Recognition of a bacterial GIY-YIG nuclease family protein by a minibinder

A phenylalanine stands among alanines and leucines on one helix of the target, a bacterial protein of the GIY-YIG nuclease family. The binder has 88 residues, with two helices joined by an acidic loop.

Target: MEDALRAFEQVAALAGHSLRPGELEVQFLAAPHQPPTALPSGRMAVYCFGFGDEWLKIGKAGPKSGPRFTSHHYNTSAPSTLAKSLIADSRMGSVADFRPERAGDWIRQRTHRVNLLLPSRRDGTLLALLEAFLHARFKPRYEGH

Starting binder: SAEEKKKELKELQKLFREVYKDLKKYYNRKFNSDDEDDDDEEDPEDREEEKKSFKKFMDDFGKIFNKNIKKQFKKIEESESSSDDDDQ

This is the structural model for those sequences.
């Protein structure tokens, strides 16, 4: 992750979107974790769900999209959630502690999460650039694009 | 070394081109054809402003990146061959 973010900062700067020190905040949530309770005020985010050595899902939440950051991916009530992707993935049948009816619990217990926070006053294209860069770099199991 | 820096810049160009493809897909999905993969829709006013920002970014993307990375390559070549040539 650190090498990827360093490369991102270079690409962003060359594309006219230089980052100031401290503008990109990194939060790591080791498994087991609880969903964040809120997207911090004045922030927008890219979030990454990992399991073992693999990234499962990389997505983003704009400043008005708090549920994508907090609860969206732990349930099945909206399209394109991590929980739905896991339920639909036949490879999860070989994971002993995975139960489709408890996918949200499994996400909290077995995945780690990285949150990348940016000031929401920055251009939304910077957030989209960060998400797309990480997709190209890590090629997460569930693309969603 | 100058050669290592050139390789790093070439890798950044490759990654940037891959990111450009993903950004183009994202733009088309979000603003030109509705796709079910990701629900990123927000307030209509914010959506319209984001669309304008993306259009401007996409229009400038290749120009700004290529101009700046050419300058970085030129700096490396100056240290390597003592060339003073400018490239725009």
């Amino acid at each position: 992750m650190e090498d990827a973010l360093r490369a991102f900062e270079q690409v962003a700067a060359l594309a006219g979107h230089s980052l100031r020190p401290g503008e990109l905040e990194v939060q790591f949530l080791a498994a087991p974790h609880q969903p964040p309770t809120a997207l911090p005020s004045g922030r927008m985010a890219v979030y990454c769900f990992g399991f073992g050595d693999e990234w499962l899902k990389i997505g983003k939440a704009g400043p008005k999209s708090g549920p994508r950051f907090t609860s969206h991916h732990y349930n099945t009530s909206a399209p394109s959630t991590l929980a739905k992707s896991l339920i639909a993935d036949s490879r999860m049948g070989s994971v002993a502690d995975f139960r489709p009816e408890r996918a949200g619990d499994w996400i909290r217990q077995r995945t780690h999460r990285v949150n990348l926070l940016l000031p929401s006053r920055r251009d939304g294209t910077l957030l989209a650039l960060l998400e797309a860069f990480l997709h190209a770099r890590f090629k997460p199991r569930y693309e969603g694009h | 070394s100058a050669e290592e820096k050139k390789k790093e810049l070439k890798e950044l160009q490759k990654l940037f081109r891959e990111v450009y493809k993903d950004l183009k897909k994202y733009y088309n999905r979000k603003f030109n054809s509705d796709d079910e993969d990701d629900d990123d829709e927000e307030d209509p006013e914010d959506r319209e402003e984001e669309k304008k920002s993306f259009k401007k970014f996409m229009d400038d993307f290749g120009k700004i990146f290529n101009k700046n990375i050419k300058k970085q390559f030129k700096k490396i070549e100056e240290s390597e061959s003592s060339s003073d040539d400018d490239d725009q």

Every structure and every effect on binding described here comes from computation, not experiment. Each design makes one mutation in the parent, the best binder so far. The first parent has no reliably modelled position on the target, so its contacts are unknown.

The first design changes aspartate 46 to serine in the binder's second helix. The mutation is computed to be neutral. Removing this charge leaves the docking just as uncertain, and the parent stays.

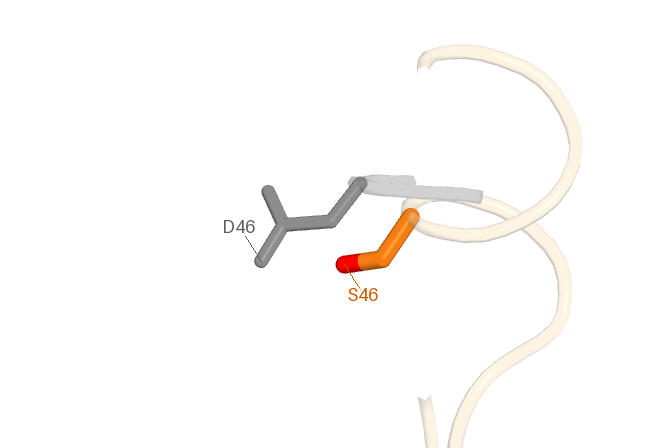
Aspartate 46 to serine, with the old side chain gray, the new one orange and no target residue (blue in these close-ups) near enough to draw. Dashes in these pictures mark polar contacts in a single prediction; only those that persist from model to model count as bonds in the text.

Next comes glutamate 42 to methionine, in the loop. No change in stability is predicted. The complex can now be modelled, but Met42 finds no lasting partner and is not kept.

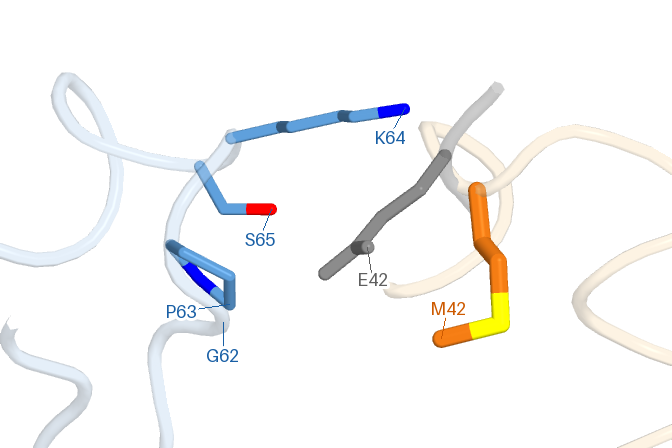
Glutamate 42 to methionine, with target Gly62, Pro63, Lys64 and Ser65.

Also in the loop, aspartate 37 to threonine replaces an acid with a small polar group. The design is expected to bind about as well as the parent, and its placement remains unresolved.

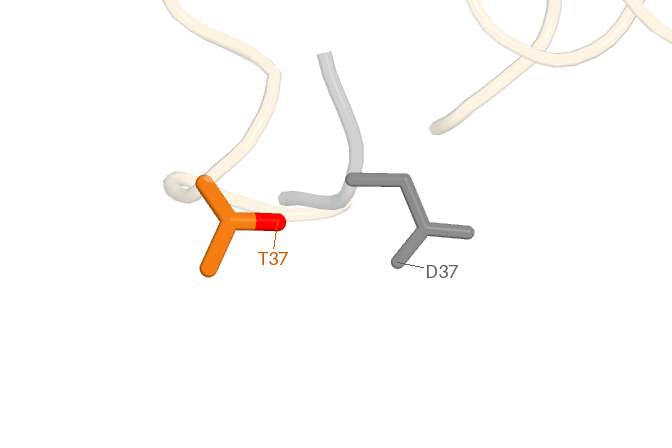
Aspartate 37 to threonine, with no target residue in range.

Leucine 23 to phenylalanine puts an aromatic ring on the first helix. The computed effect is neutral. The ring rests against target Leu129, but this nonpolar contact brings no evident gain, and leucine stays.

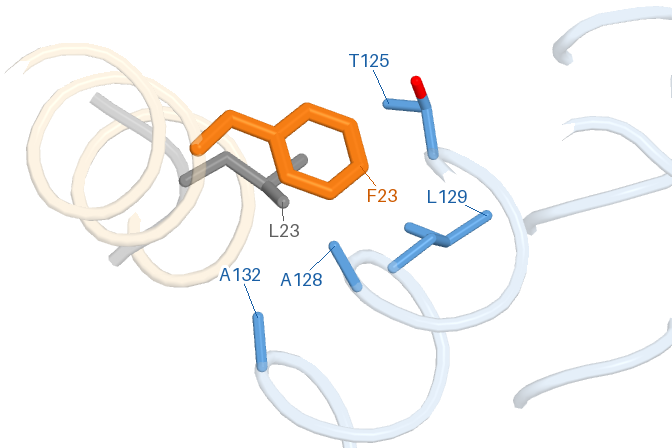
Leucine 23 to phenylalanine, with target Thr125, Ala128, Leu129 and Ala132.

One turn along, tyrosine 26 to methionine trades a ring for a flexible chain. It is predicted neither to stabilize nor to destabilize the complex. Met26 lies against target Glu131 and Ala132, apparently without advantage over the tyrosine, which is retained.

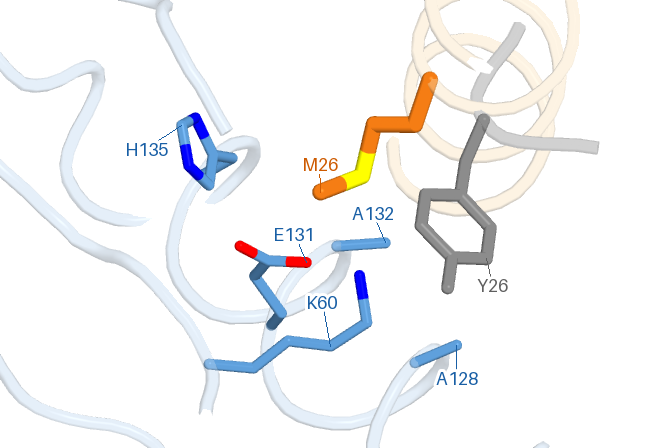
Tyrosine 26 to methionine, with target Lys60, Ala128, Glu131, Ala132 and His135.

Aspartate 43 to phenylalanine places a large hydrophobic group in the loop. Predicted binding is essentially unchanged, and there is still no dependable model of the complex.

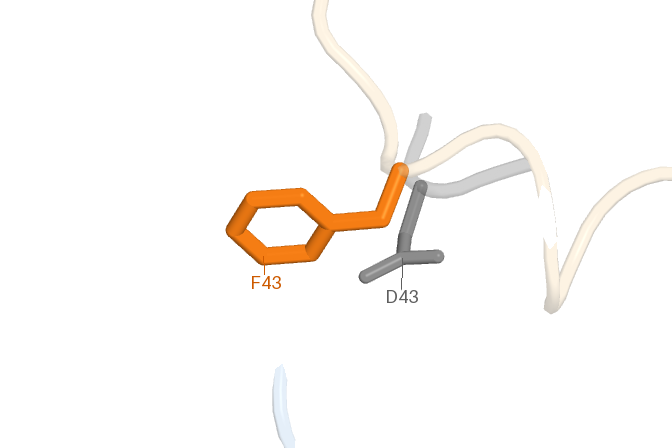
Aspartate 43 to phenylalanine, with no target residue nearby.

Aspartate 40 to glutamate lengthens a loop side chain while preserving its charge. This is computed to be neutral as well, and the binder's position stays in doubt.

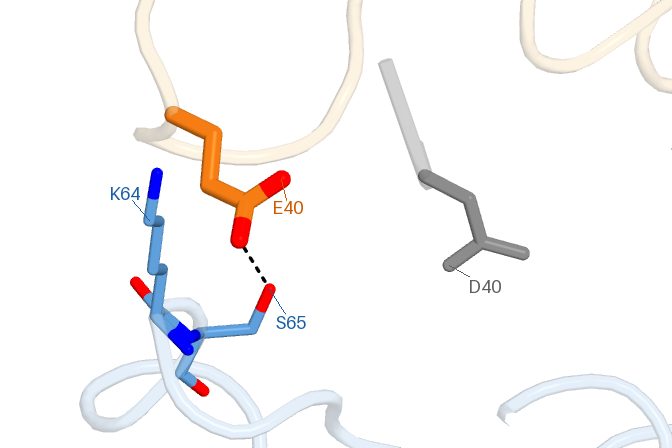
Aspartate 40 to glutamate, with target Lys64 and Ser65.

Glutamate 42 to arginine reverses a loop charge. The design is expected to be neither a stronger nor a weaker binder. Like methionine, arginine makes no persistent contact, which suggests that this position contributes little. The starting sequence remains the parent.

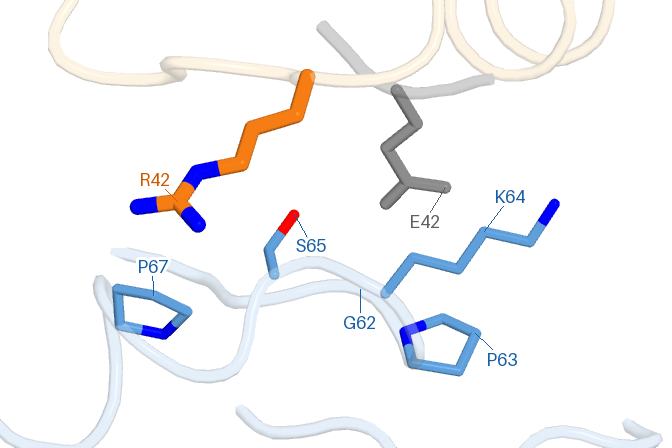
Glutamate 42 to arginine, with target Gly62, Pro63, Lys64, Ser65 and Pro67.

Phenylalanine 61 to methionine alters a hydrophobic residue of the second helix, whose contacts in the parent are undefined. The mutation is predicted to stabilize the complex. Met61 settles against target Ala15 and Leu129, and its flexible, unbranched chain probably fits between them more easily than a rigid ring. This design becomes the parent, with a pose in which contacts can be traced.

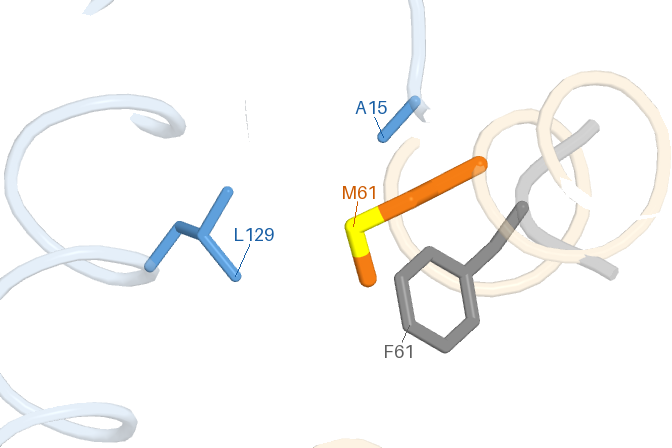
Phenylalanine 61 to methionine, with target Ala15 and Leu129.

Aspartate 40 to histidine changes a loop residue that has no regular partner in this parent. The computed effect is negligible. Histidine finds no partner either, so aspartate stays.

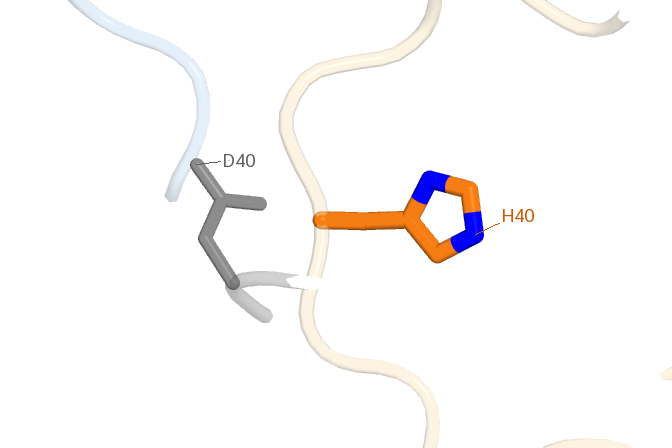
Aspartate 40 to histidine, with no target residue close by.

Arginine 29 to glutamate, in the first helix, replaces a side chain that hydrogen-bonds to the backbone of target Glu143. Predicted stability holds level. Glu29 gives up that bond and only grazes target His145, and it is not carried forward.

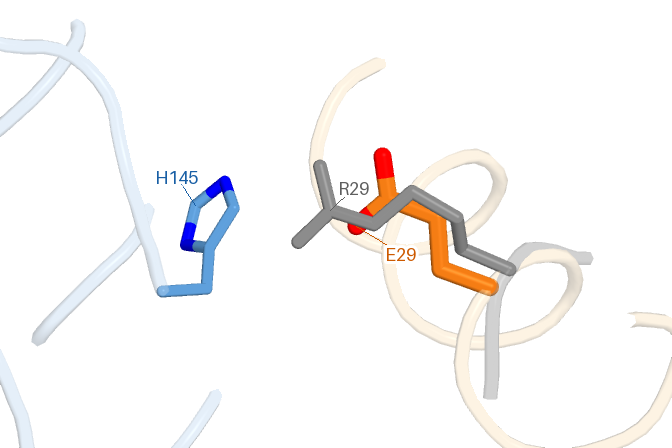
Arginine 29 to glutamate, with target His145.

Leucine 15 to isoleucine reshapes a first-helix residue that leans on target Phe133. The design is expected to bind much like the parent. Isoleucine meets the same ring, so either isomer seems to supply the nonpolar surface, and leucine is kept.

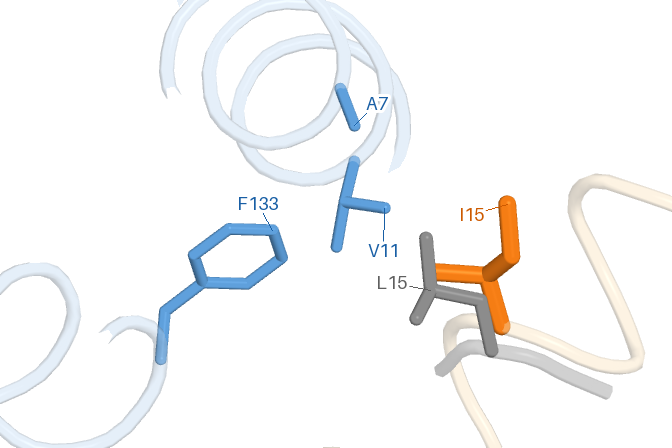
Leucine 15 to isoleucine, with target Ala7, Val11 and Phe133.

Arginine 29 to asparagine shortens the residue bonded to the backbone of target Glu143. The mutation is computed to be neutral, although Asn29 has no consistent contact with the target. Arginine stays, but since both replacements lose its hydrogen bond without a clear penalty, that bond probably adds little.

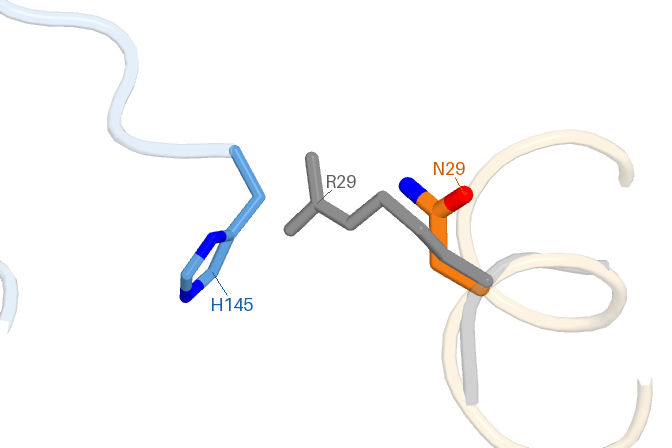
Arginine 29 to asparagine, with target His145.

Valine 19 to alanine trims another first-helix residue that touches target Phe133. The design is expected to be a much stronger binder. Ala19 contacts both Ala132 and Phe133 of the target, and new packing appears along the helix: binder Leu12 against target Ala7, Leu15 against Arg137, and Glu18 against Ala136. The branched valine likely holds the helices apart, whereas a methyl group lets them close. Alanine also favors helical structure, which may help. This design is the new parent.

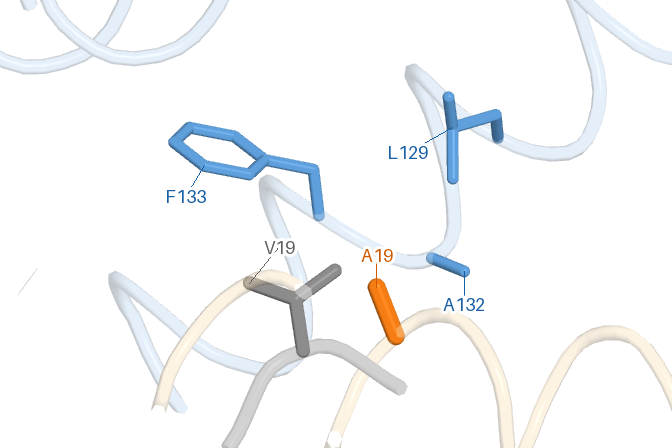
Valine 19 to alanine, with target Leu129, Ala132 and Phe133.

Glutamate 18 to arginine changes the neighboring residue, which lies on target Ala136 and forms a salt bridge with target Lys139. The mutation is computed to be strongly unfavorable. Arg18 still reaches Ala136, but now brings a positive charge close to the lysine. Trading attraction for repulsion is the likely cause, though the two effects cannot be separated here. Glutamate is retained.

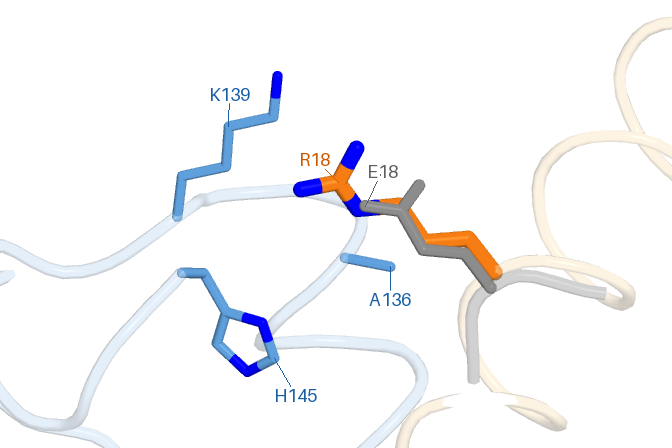
Glutamate 18 to arginine, with target Ala136, Lys139 and His145.

Aspartate 38 to threonine replaces a loop residue that brushes target Arg68 and His145. No appreciable change in stability is predicted. Thr38 loses these glancing contacts, which presumably count for little, and the parent stands.

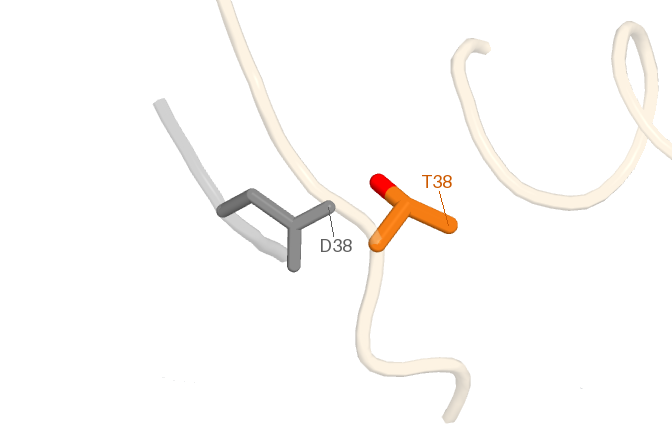
Aspartate 38 to threonine, with no target residue within reach.

Phenylalanine 57 to tyrosine adds a hydroxyl to a second-helix ring that sits against target His17, Asp123, Thr125 and Leu126. The computed effect is neutral. Tyr57 keeps these contacts except the one with Leu126 and gains no hydrogen bond, so it appears to act much like the original ring. It is not adopted.

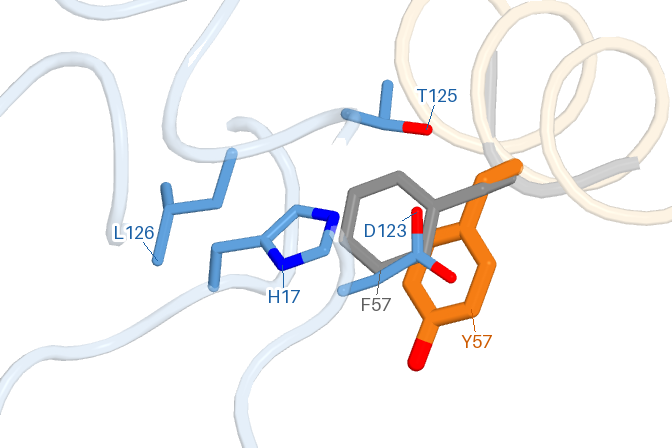
Phenylalanine 57 to tyrosine, with target His17, Asp123, Thr125 and Leu126.

Phenylalanine 57 to serine removes the ring from that same patch. The mutation is predicted to stabilize the complex. Ser57 hydrogen-bonds to target Asp123 and still touches Thr125, while binder Met61 loses its contacts with target Ala15 and His17. A hydroxyl on a short side chain probably suits the aspartate better than either ring does, enough to outweigh the lost packing. Serine is kept.

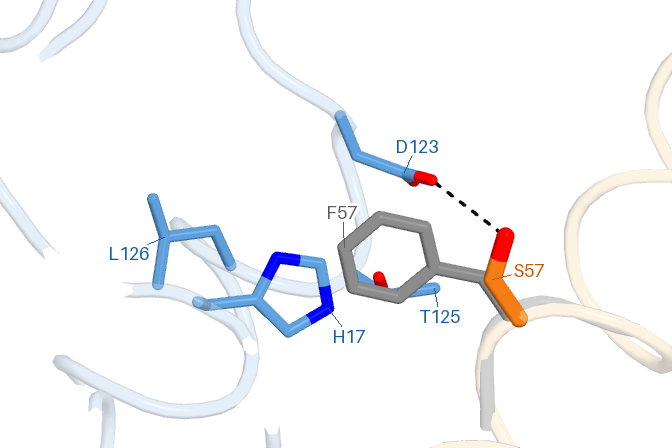
Phenylalanine 57 to serine, with target His17, Asp123, Thr125 and Leu126.

This design is the best overall, combining phenylalanine 61 to methionine, valine 19 to alanine and phenylalanine 57 to serine. It has a confidently modelled interface and is expected to be a far stronger binder than the starting sequence.

Final binder: SAEEKKKELKELQKLFREAYKDLKKYYNRKFNSDDEDDDDEEDPEDREEEKKSFKKSMDDMGKIFNKNIKKQFKKIEESESSSDDDDQ

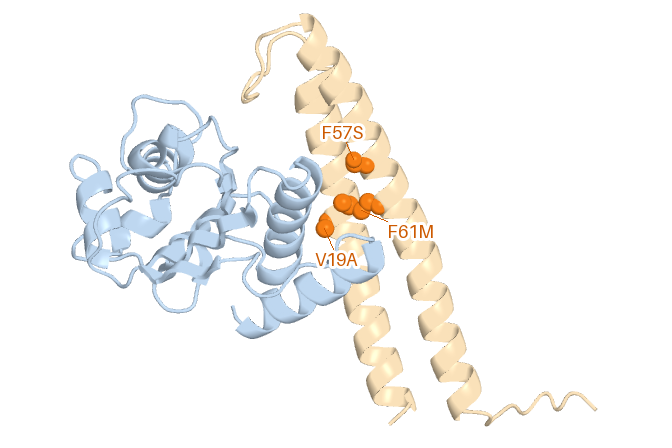
The final complex, with the target pale blue, the binder pale orange and the mutated side chains as orange spheres.

Against this target, the predictions favor two helices laid closely on a largely nonpolar surface. On the binder's first helix, position 19 does best as a small residue facing target Ala132 and Phe133, flanked by an aliphatic residue at 15 that also meets Phe133. On the second, flexible Met61 covers target Thr125 and Leu129. The model extends this core with binder Leu12, Phe16 and Phe65 around target Val11, Ile64 on Ala15, and Leu23, Tyr26 and Phe54 around Ala128, although of these only positions 23 and 26 are varied.

At the edges, the predictions favor matched polar partners: an acid at binder position 18 for target Lys139, and a short hydrogen-bond donor at 57 for target Asp123. In the final model, loop residues Asp38, Asp40 and Glu41 pair with target Arg68, Ser65 and Lys64 respectively, but every loop mutation tried in earlier parents is computed to be neutral, so the value of these pairs is uncertain. The features to avoid, by these predictions, are a positive charge at 18, the extra bulk of valine at 19, and aromatic rings at 57 and 61.